The target was a bacterial YlxR domain-containing protein, or possibly one domain of it. The binding site combined several helical segments with an adjoining strand, a loop and the C-terminal tail. The binder was an antibody Fv, with VH and VL each numbered sequentially along the chain shown.

Target sequence: MKRDRRPRRSCLGCNAADGQSALLRIVIEHSGELKVDRLGTGRGGYLHQMESCWESFLRRKSLYRAFRQEVTRPAKEKLVLALRAGY

Starting Fv: VH: EVQLVQSGAEVKKPGASVKVSCKASGFDILNNQIHWVRQRPGQGLEWIGWINARNGETMFDPKFQGKARITVDASISTAYLELSRLRSDDTAVYYCSRPGGIYWGQGTLVTVSS VL: AVVMTQTPLSLPVTLGQPASISCKSSQSDLKEYGSLAINWFQQRPGQSPKRLIYLLSKRDSGVPDRFSGSGSGTDFTLKISRVEAEDLGVYYCWQLGKTSSTFGQGTKLEIK

Predicted complex (target, then binder):
Amino acid sequence: MKRDRRPRRSCLGCNAADGQSALLRIVIEHSGELKVDRLGTGRGGYLHQMESCWESFLRRKSLYRAFRQEVTRPAKEKLVLALRAGY
Amino acid sequence: EVQLVQSGAEVKKPGASVKVSCKASGFDILNNQIHWVRQRPGQGLEWIGWINARNGETMFDPKFQGKARITVDASISTAYLELSRLRSDDTAVYYCSRPGGIYWGQGTLVTVSS
Amino acid sequence: AVVMTQTPLSLPVTLGQPASISCKSSQSDLKEYGSLAINWFQQRPGQSPKRLIYLLSKRDSGVPDRFSGSGSGTDFTLKISRVEAEDLGVYYCWQLGKTSSTFGQGTKLEIK
């Protein structure tokens, strides 16, 4: 496999820095809905594929720094359900 | 192309153990849970448990706690299901899958008979 | 523990007619996140399960639009608008929670 040369990013759940190949890229739409960024362009946040990181992500009080807008608890919950469903 | 390729059929006697492998290709096993599911003859699907390959964390249905062990060898992109103290009612096809069942292995028949 | 009850267990159909399969959750992980992650699968004889629907109503790539999923609360439905011969097999719902994961018993779709 090619080594990932992209900058390291912090996980929105555990705050640990990691290579981007180890993280899911999460973007926010202007509606406030969170989505996994499979094929699009987007900046926002990164999240490990781990339940412990999802639990910490749900408990975060503010994600404004990552997304430049407020993120609601229901939006976070909807994303975690999608991750469990195998997005 | 994402694939999960499982080890071949096994025939075991009651009391023995079996270890089924599931080799992942087309994705990084460290970035996924691997789930194990069984299907006894003529019956439906039963979830066994999952492993997170990154940190070794596992979760099991209570029915399989202490019976099943799930491990991963990330260096060869392979997850394993080990079943101990086999009984005839452990006869089943055992599947590995990615989260939510998006991809499945081809299944491994384990037959337990005296 | 969650029990997922599918009905019917056997569903004889006429080709070209609709089919509807029900799945009901016994409880209660709904309290944690408001709804369950519900996926639907088709299993043809001798094959691995194939996912059709994820997260209640989203079709996987390549799944015909005659398949649809819906539901709310603890009651969920898979519908096939017009059954084709290739649709025959067994269908499963799968509830995916944080600490538990449960399949329904399966519904065998077969020719009348």
């Amino acid at each position: 496999m090619k080594r990932d040369r992209r900058p390291r990013r912090s996980c929105l759940g555990c705050n640990a820095a990691d290579g981007q190949s180890a993280l899911l890229r999460i973007v926010i739409e202007h509606s406030g809905e969170l989505k996994v960024d499979r094929l699009g362009t987007g900046r926002g946040g990164y999240l490990h594929q781990m339940e412990s990181c999802w639990e910490s992500f749900l408990r975060r009080k503010s994600l404004y720094r990552a997304f430049r807008q407020e993120v609601t608890r229901p939006a976070k919950e909807k994303l975690v359900l999608a991750l469990r469903a195998g997005y | 192309e994402v694939q999960l390729v499982q080890s071949g059929a096994e025939v075991k006697k009651p009391g023995a153990s079996v270890k089924v492998s599931c080799k992942a290709s087309g994705f990084d096993i460290l970035n996924n849970q691997i789930h194990w599911v069984r299907q006894r003859p003529g019956q439906g699907l039963e979830w066994i448990g999952w492993i997170n390959a990154r940190n070794g964390e596992t979760m099991f249905d209570p029915k399989f706690q202490g019976k099943a062990r799930i491990t991963v060898d990330a260096s060869i992109s392979t997850a394993y299901l080990e079943l101990s103290r086999l009984r005839s009612d452990d006869t089943a096809v055992y599947y590995c899958s990615r989260p939510g069942g998006i991809y499945w292995g081809q299944g491994t028949l384990v037959t337990v008979s005296s | 523990a969650v029990v997922m009850t599918q009905t019917p267990l056997s569903l004889p159909v006429t080709l070209g007619q609709p089919a509807s399969i029900s799945c009901k959750s016994s409880q209660s992980d709904l309290k944690e996140y408001g709804s369950l992650a519900i996926n639907w699968f088709q299993q043809r004889p001798g094959q691995s399960p194939k996912r059709l629907i994820y997260l209640l109503s989203k079709r996987d790539s390549g799944v015909p639009d005659r398949f649809s999923g819906s539901g709310s609360g603890t009651d969920f439905t898979l519908k096939i608008s017009r059954v084709e011969a290739e649709d025959l097999g067994v269908y499963y719902c799968w509830q995916l929670g944080k600490t538990s994961s449960t399949f329904g018993q399966g519904t065998k779709l077969e020719i009348k």

All structures and binding effects described here were model predictions, and experiments might show something different.

In the starting complex, VH lay against target D18, S21, A22, Q49 and M50. VL reached target E55 and the final helix and tail, from L81 to Y87. Each design was built on the best one so far, called the template, and compared with it.

## Design 1

VL L55F/K98L greatly reduced predicted binding. In the template, VL L55 in CDR-L2 rested on target L81, A82 and A85, while VL K98 in CDR-L3 lay against target R84 and formed a salt bridge with E55. The variant could not be placed reliably on the target. Phenylalanine may have been too bulky, and leucine could not pair with a carboxylate, but the two effects could not be separated.

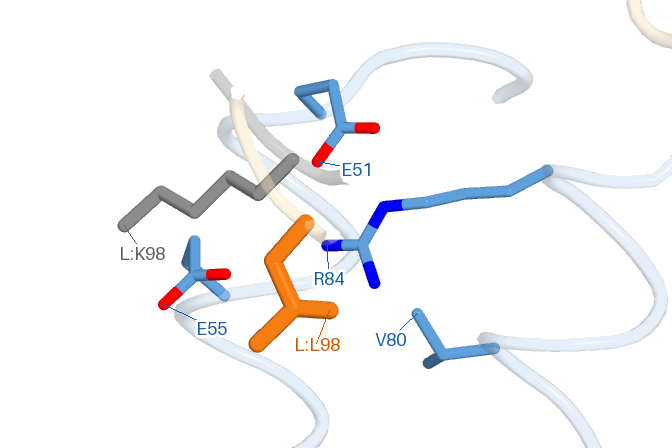
VL K98L is overlaid on the template's pose near target E51, E55 and R84, with the old side chain gray, the new one orange and target residues blue. Throughout, dashed lines are the polar contacts of just the one model drawn; a bond that most other predictions lack is treated as absent in the text.

## Design 2

VH N31Y/N52D/I102L ranked lower than the template. VH N31 in CDR-H1 had hydrogen-bonded to the backbone of target S21, whereas tyrosine kept only the packing on A22. In CDR-H2, VH D52 lacked the asparagine's bond to the target Q49 backbone and only grazed M50. VH L102 in CDR-H3 lost a faint contact with target G86. The two missing hydrogen bonds offered a plausible explanation.

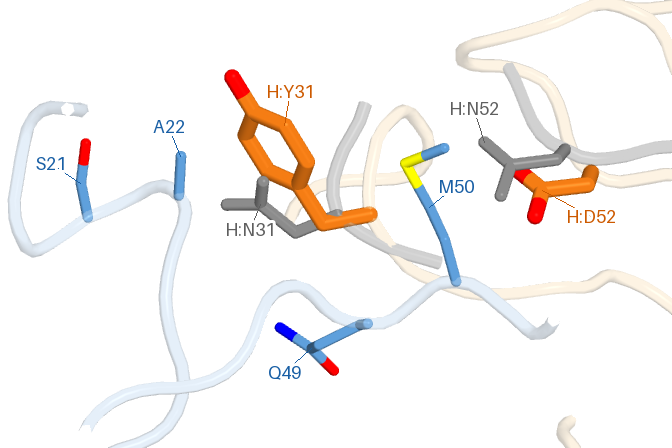
VH N31Y and N52D are shown with target S21, A22, Q49 and M50.

## Design 3

Predicted binding improved with VH P99Q and VL G97L, and this design became the template. VH P99 in CDR-H3 had brushed target R84, A85 and G86, and the longer glutamine also reached lightly to Q49 and L83. VL position 97 stayed at the fringe of target R84, while VL Y33 gained packing on target P74. These small changes did not clearly explain the gain, although replacing a proline and a glycine could have reshaped both CDR3 loops.

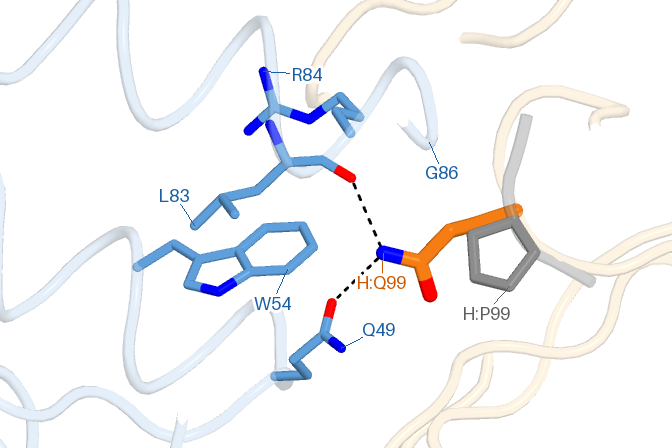
VH P99Q is shown among target Q49, W54, L83, R84 and G86.

## Design 4

VH R54L/Q99N ranked far lower. VH R54 in CDR-H2 had lain across target A22 and M50, and leucine kept A22 but exchanged M50 for H48. The shorter VH N99 gave up the glutamine's scattered light contacts to pack on target Y87 and bond to its backbone. That new hydrogen bond evidently did not make up for the other changes.

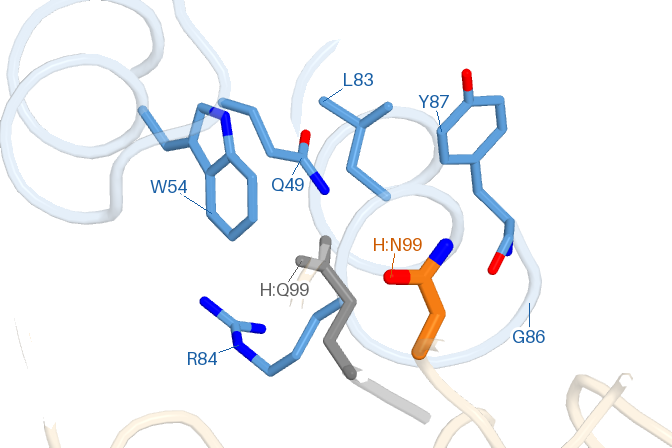
VH Q99N is shown with target Q49, L83, R84, G86 and Y87.

## Design 5

VH N52D/I102V improved predicted binding and was carried forward. In the template, VH N52 had merely packed on target M50. Aspartate kept this contact and added a hydrogen bond to the backbone of target E51, a natural role for a carboxylate facing a backbone NH. VH V102 made no lasting contact, and two interactions disappeared: VH E57 with the target S52 backbone, and VL L55 with target L81. N52D had also been part of the lower-ranking design 2, so its value may have depended on the residues around it.

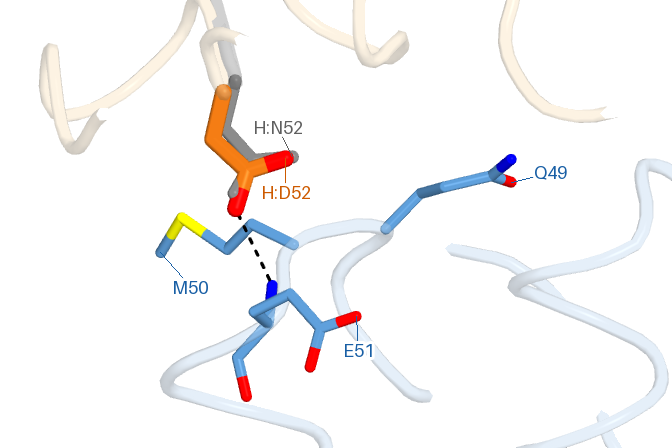
VH N52D is shown beside target Q49, M50 and E51.

## Design 6

With VL Y33W/N39L/L96V, predicted binding was essentially unchanged, and the template was kept. VL Y33 in CDR-L1 had packed on target E77 and L81. Tryptophan instead covered P74, E77 and K78 and hydrogen-bonded to E77. VL L39 lost the asparagine's bond to the target A85 backbone, and VL position 96 still only skimmed target R84. VH R98 and G100 gained bonds to the backbone of target Y87 and R84, so gains and losses may have cancelled.

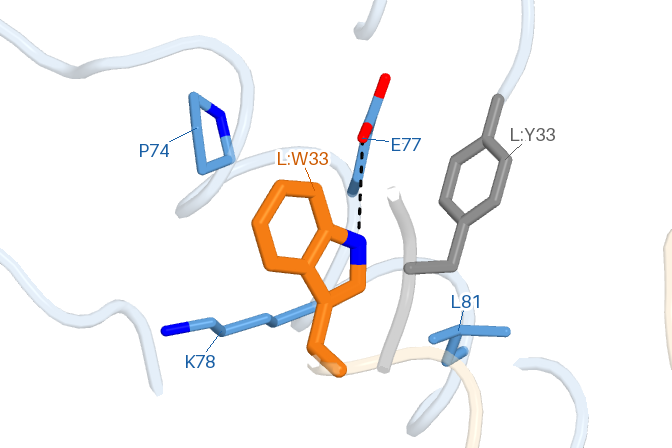
VL Y33W is shown with target P74, E77, K78 and L81, with the old binder overlaid on the new pose.

## Design 7

VH N32E/N55Y with VL L36V sharply reduced predicted binding. No dependable binding arrangement emerged. VH N32 and VL L36 had made only glancing contacts, with target Q49 and K78 respectively. VH N55 in CDR-H2, however, had packed on target M50 and hydrogen-bonded to S52. A large ring replacing this small amide was a likely cause, though the added negative charge might also have contributed.

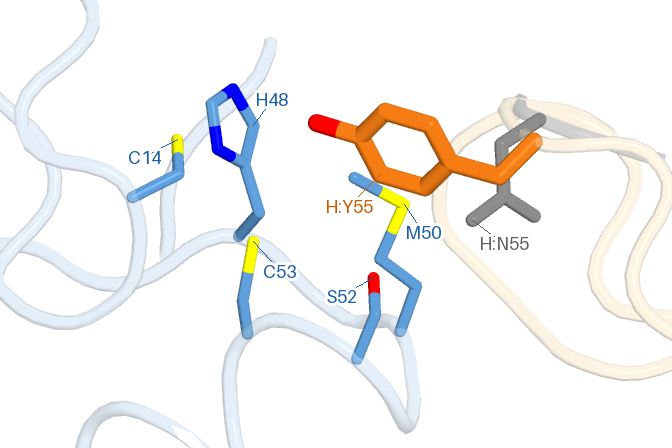
VH N55Y is overlaid on the template's pose near target H48, M50, S52 and C53.

## Design 8

Combining VH N31Y/D52K with VL L36I gave a design that ranked far lower. It too lacked a reliable pose. The substitutions removed the side chains that had bonded to the target backbone at S21 and E51, and altered the marginal VL contact with target K78. Lysine is long and positive, and could not accept a hydrogen bond as VH D52 had, even though an acidic target residue lay nearby.

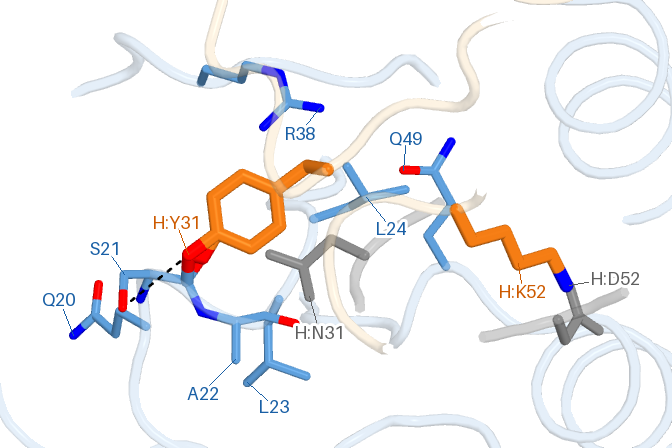
VH N31Y and D52K are shown with target S21, A22, R38 and Q49.

## Design 9

A large reduction in predicted binding followed VH G100I and VL K98I. VH G100 in CDR-H3 had sat close to target R84, A85 and G86, but isoleucine made no stable contact. VL I98 packed on target E51 and E55 in place of E55 and R84, putting a hydrocarbon against two acids. VL N39 and R51 lost their bonds to the backbone of target A85 and G86, and VH R54 lost the salt bridge it made with target D18. A branched side chain in place of glycine may have displaced the target's tail.

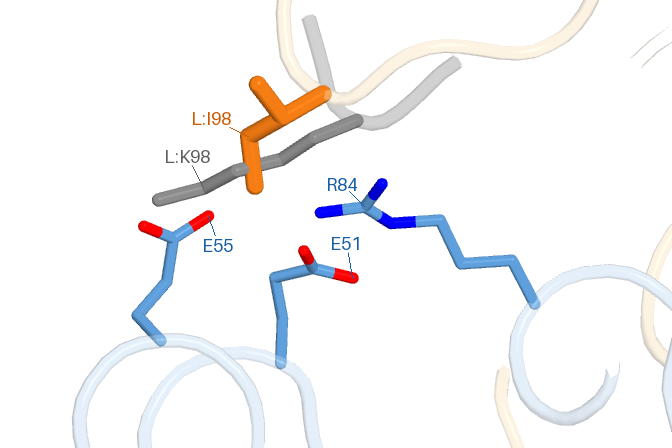
VL K98I is shown with target E51, E55 and R84.

## Design 10

VL Y33M/N39G ranked level with the template and was not retained. VL M33 preserved the packing on target E77 and L81 and added K78, suggesting that an aromatic ring was unnecessary. VL G39 gave up the bond to the target A85 backbone, and the salt bridge from VH R54 to target D18 was absent. Possibly in compensation, VL L36 and L55 packed on target L81, and VH G100 formed a main-chain hydrogen bond with target R84.

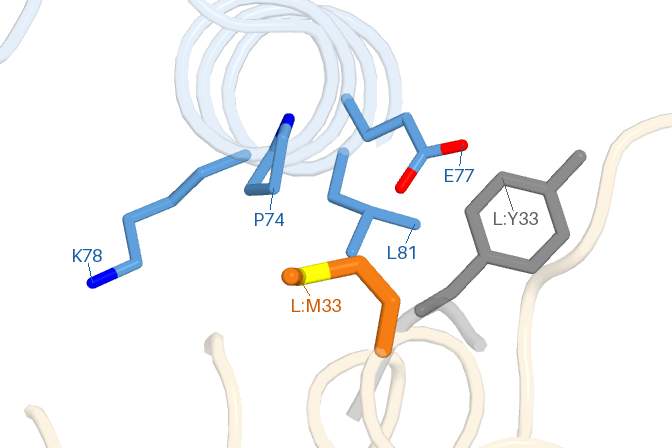
VL Y33M is shown against target P74, E77, K78 and L81.

## Design 11

VL Y33M/L36I/L55D reduced predicted binding. VL M33 kept the tyrosine's contacts, and VL I36 packed on target L81 rather than grazing K78. VL D55 remained against target A82 and A85 and, along with VL K58, gained a hydrogen bond to target Y87. Since Y33M had been tolerated in design 10, suspicion fell on the other two substitutions. The aspartate in particular placed a charge on a nonpolar patch, where shedding water is costly.

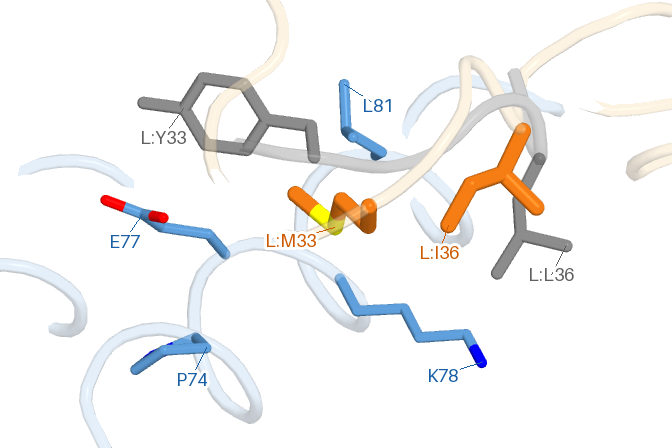
VL Y33M and L36I are shown with target P74, E77, K78 and L81, with the old binder overlaid on the new pose.

## Design 12

VH D52M/N55I ranked far below the template. Both new side chains packed on target M50, and the methionine also reached target W54. Neither could replace the hydrogen bonds from VH D52 to the target E51 backbone and from VH N55 to target S52. The result suggested that this loop of the target needed polar partners despite its exposed methionine.

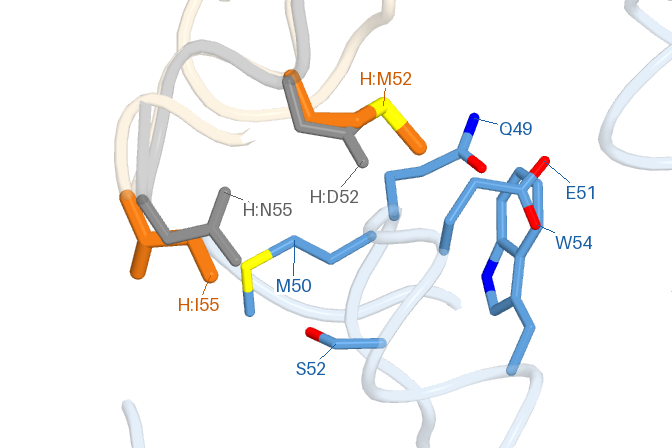
VH D52M and N55I are shown with target M50, E51, S52 and W54.

## Design 13

VL Y33I/Y54I/L97Y left predicted binding about the same, so the template stood. VL I33 and Y97 made no consistent contact with the target. At VL framework position 54, isoleucine extended the packing from target Y87 to A85 and G86. VH Q99 gained packing on target W54 and R84 and a bond to the R84 backbone. This may have offset the loss of the VL R51 bond to target A85 and of VL K98 packing on target E55.

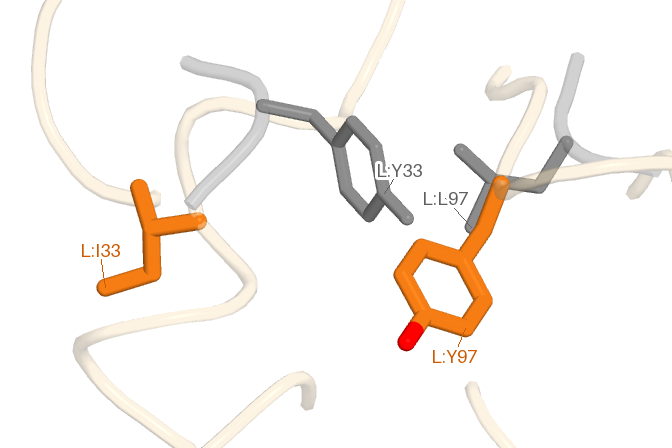
VL Y33I and L97Y are shown with the old binder overlaid on the new pose and no target residue near enough to draw.

## Design 14

Predicted binding was reduced by VH N31L/R54I with VL A37S. VH L31 packed on target A22 and L23 but could not bond to the S21 backbone. VH I54 contacted target A22 and M50 without the arginine's salt bridge to D18, and VL position 37 remained peripheral to target L81. VH D52 and Q99 gained bonds to target Q49, but VH N55 lost its bond to target S52, and VH R98 came near the like-charged target R38. Trading polar contacts for hydrophobic ones again appeared unfavorable on the VH side.

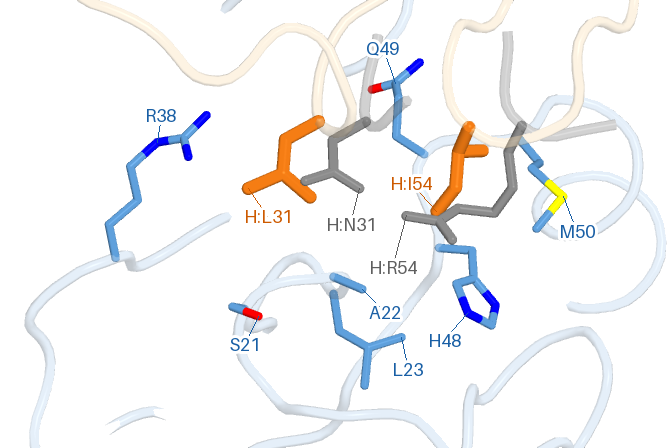
VH N31L and R54I are shown with target S21, A22, L23 and M50.

## Design 15

VL Y54K/L55I made no clear difference to predicted binding and was set aside. VL K54 lost the tyrosine's packing on target Y87 and only brushed G86. VL I55 kept target A82 and exchanged A85 for Y87, perhaps covering the loss, while VH Q99 bonded to the target L83 backbone. Isoleucine preserved the size and nonpolar character of leucine, unlike the phenylalanine and aspartate tried earlier.

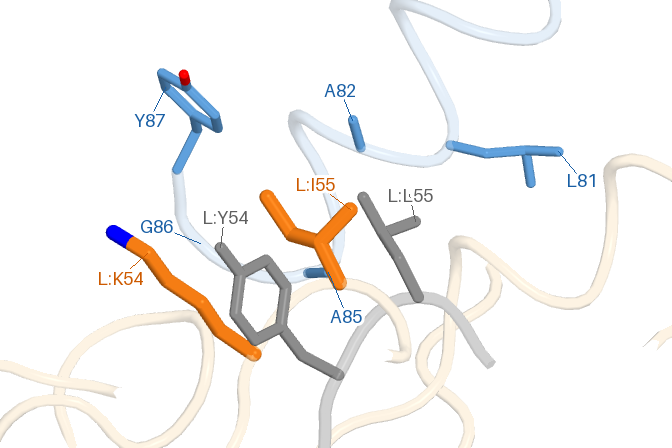
VL L55I and Y54K are shown with target A82, A85, G86 and Y87.

## Design 16

VL D29S/G34L/D60A ranked higher and became the template. None of the three original residues had steadily contacted the target, and afterward only VL L34 lightly touched target L81. Elsewhere, VH Q33 gained a hydrogen bond to target E51, and VH Q99 bonded to the backbone of target L83 and R84. The VH R54 salt bridge to target D18 and the VL N39 bond to target A85 were lost. The benefit was probably indirect, perhaps through loop shape or the removal of two negative charges.

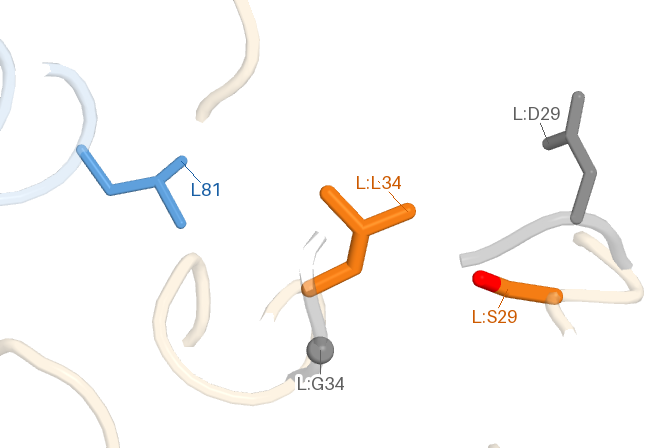
VL G34L and D29S are shown with target L81.

## The Fv and its target

Design 16 was the best overall, ranking far higher than the starting Fv with a confidently predicted interface. It carried VH N52D/P99Q/I102V and VL D29S/G34L/D60A/G97L, accumulated from designs 3, 5 and 16.

Final Fv: VH: EVQLVQSGAEVKKPGASVKVSCKASGFDILNNQIHWVRQRPGQGLEWIGWIDARNGETMFDPKFQGKARITVDASISTAYLELSRLRSDDTAVYYCSRQGGVYWGQGTLVTVSS VL: AVVMTQTPLSLPVTLGQPASISCKSSQSSLKEYLSLAINWFQQRPGQSPKRLIYLLSKRASGVPDRFSGSGSGTDFTLKISRVEAEDLGVYYCWQLLKTSSTFGQGTKLEIK

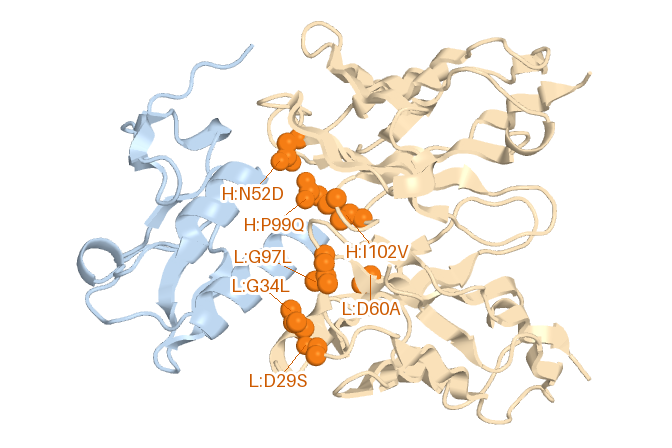
The final complex is shown with the target pale blue, the binder pale orange and the side chains that differ from the start as orange spheres.

Because the substitutions came in groups, the preferences of single positions were inferred. Along target S21, A22 and M50 to S52, the predictions favored compact polar side chains that could both pack and form hydrogen bonds: VH N31, D52 and N55, supported by VH Q33 and W50 at target E51. They also favored keeping VH R54 across target A22 and M50, although its salt bridge was dispensable.

At the target's C-terminal end, the predictions favored partners for the backbone from L83 to G86, supplied by VH Q99, VH G100 and VL R51, with VH V102 packing on target G86 and Y87. The nonpolar patch of target L81, A82 and A85 suited leucine or isoleucine at VL 55, and the acidic target E51 and E55 suited lysine at VL 98. VL positions 33, 39 and 54 tolerated varied side chains.

The changes to avoid, as judged by the predictions, were large or hydrophobic replacements at VH 31, 52 and 55, aliphatic residues at VH 54 and VL 98, bulk at VH 100, and a ring or negative charge at VL 55.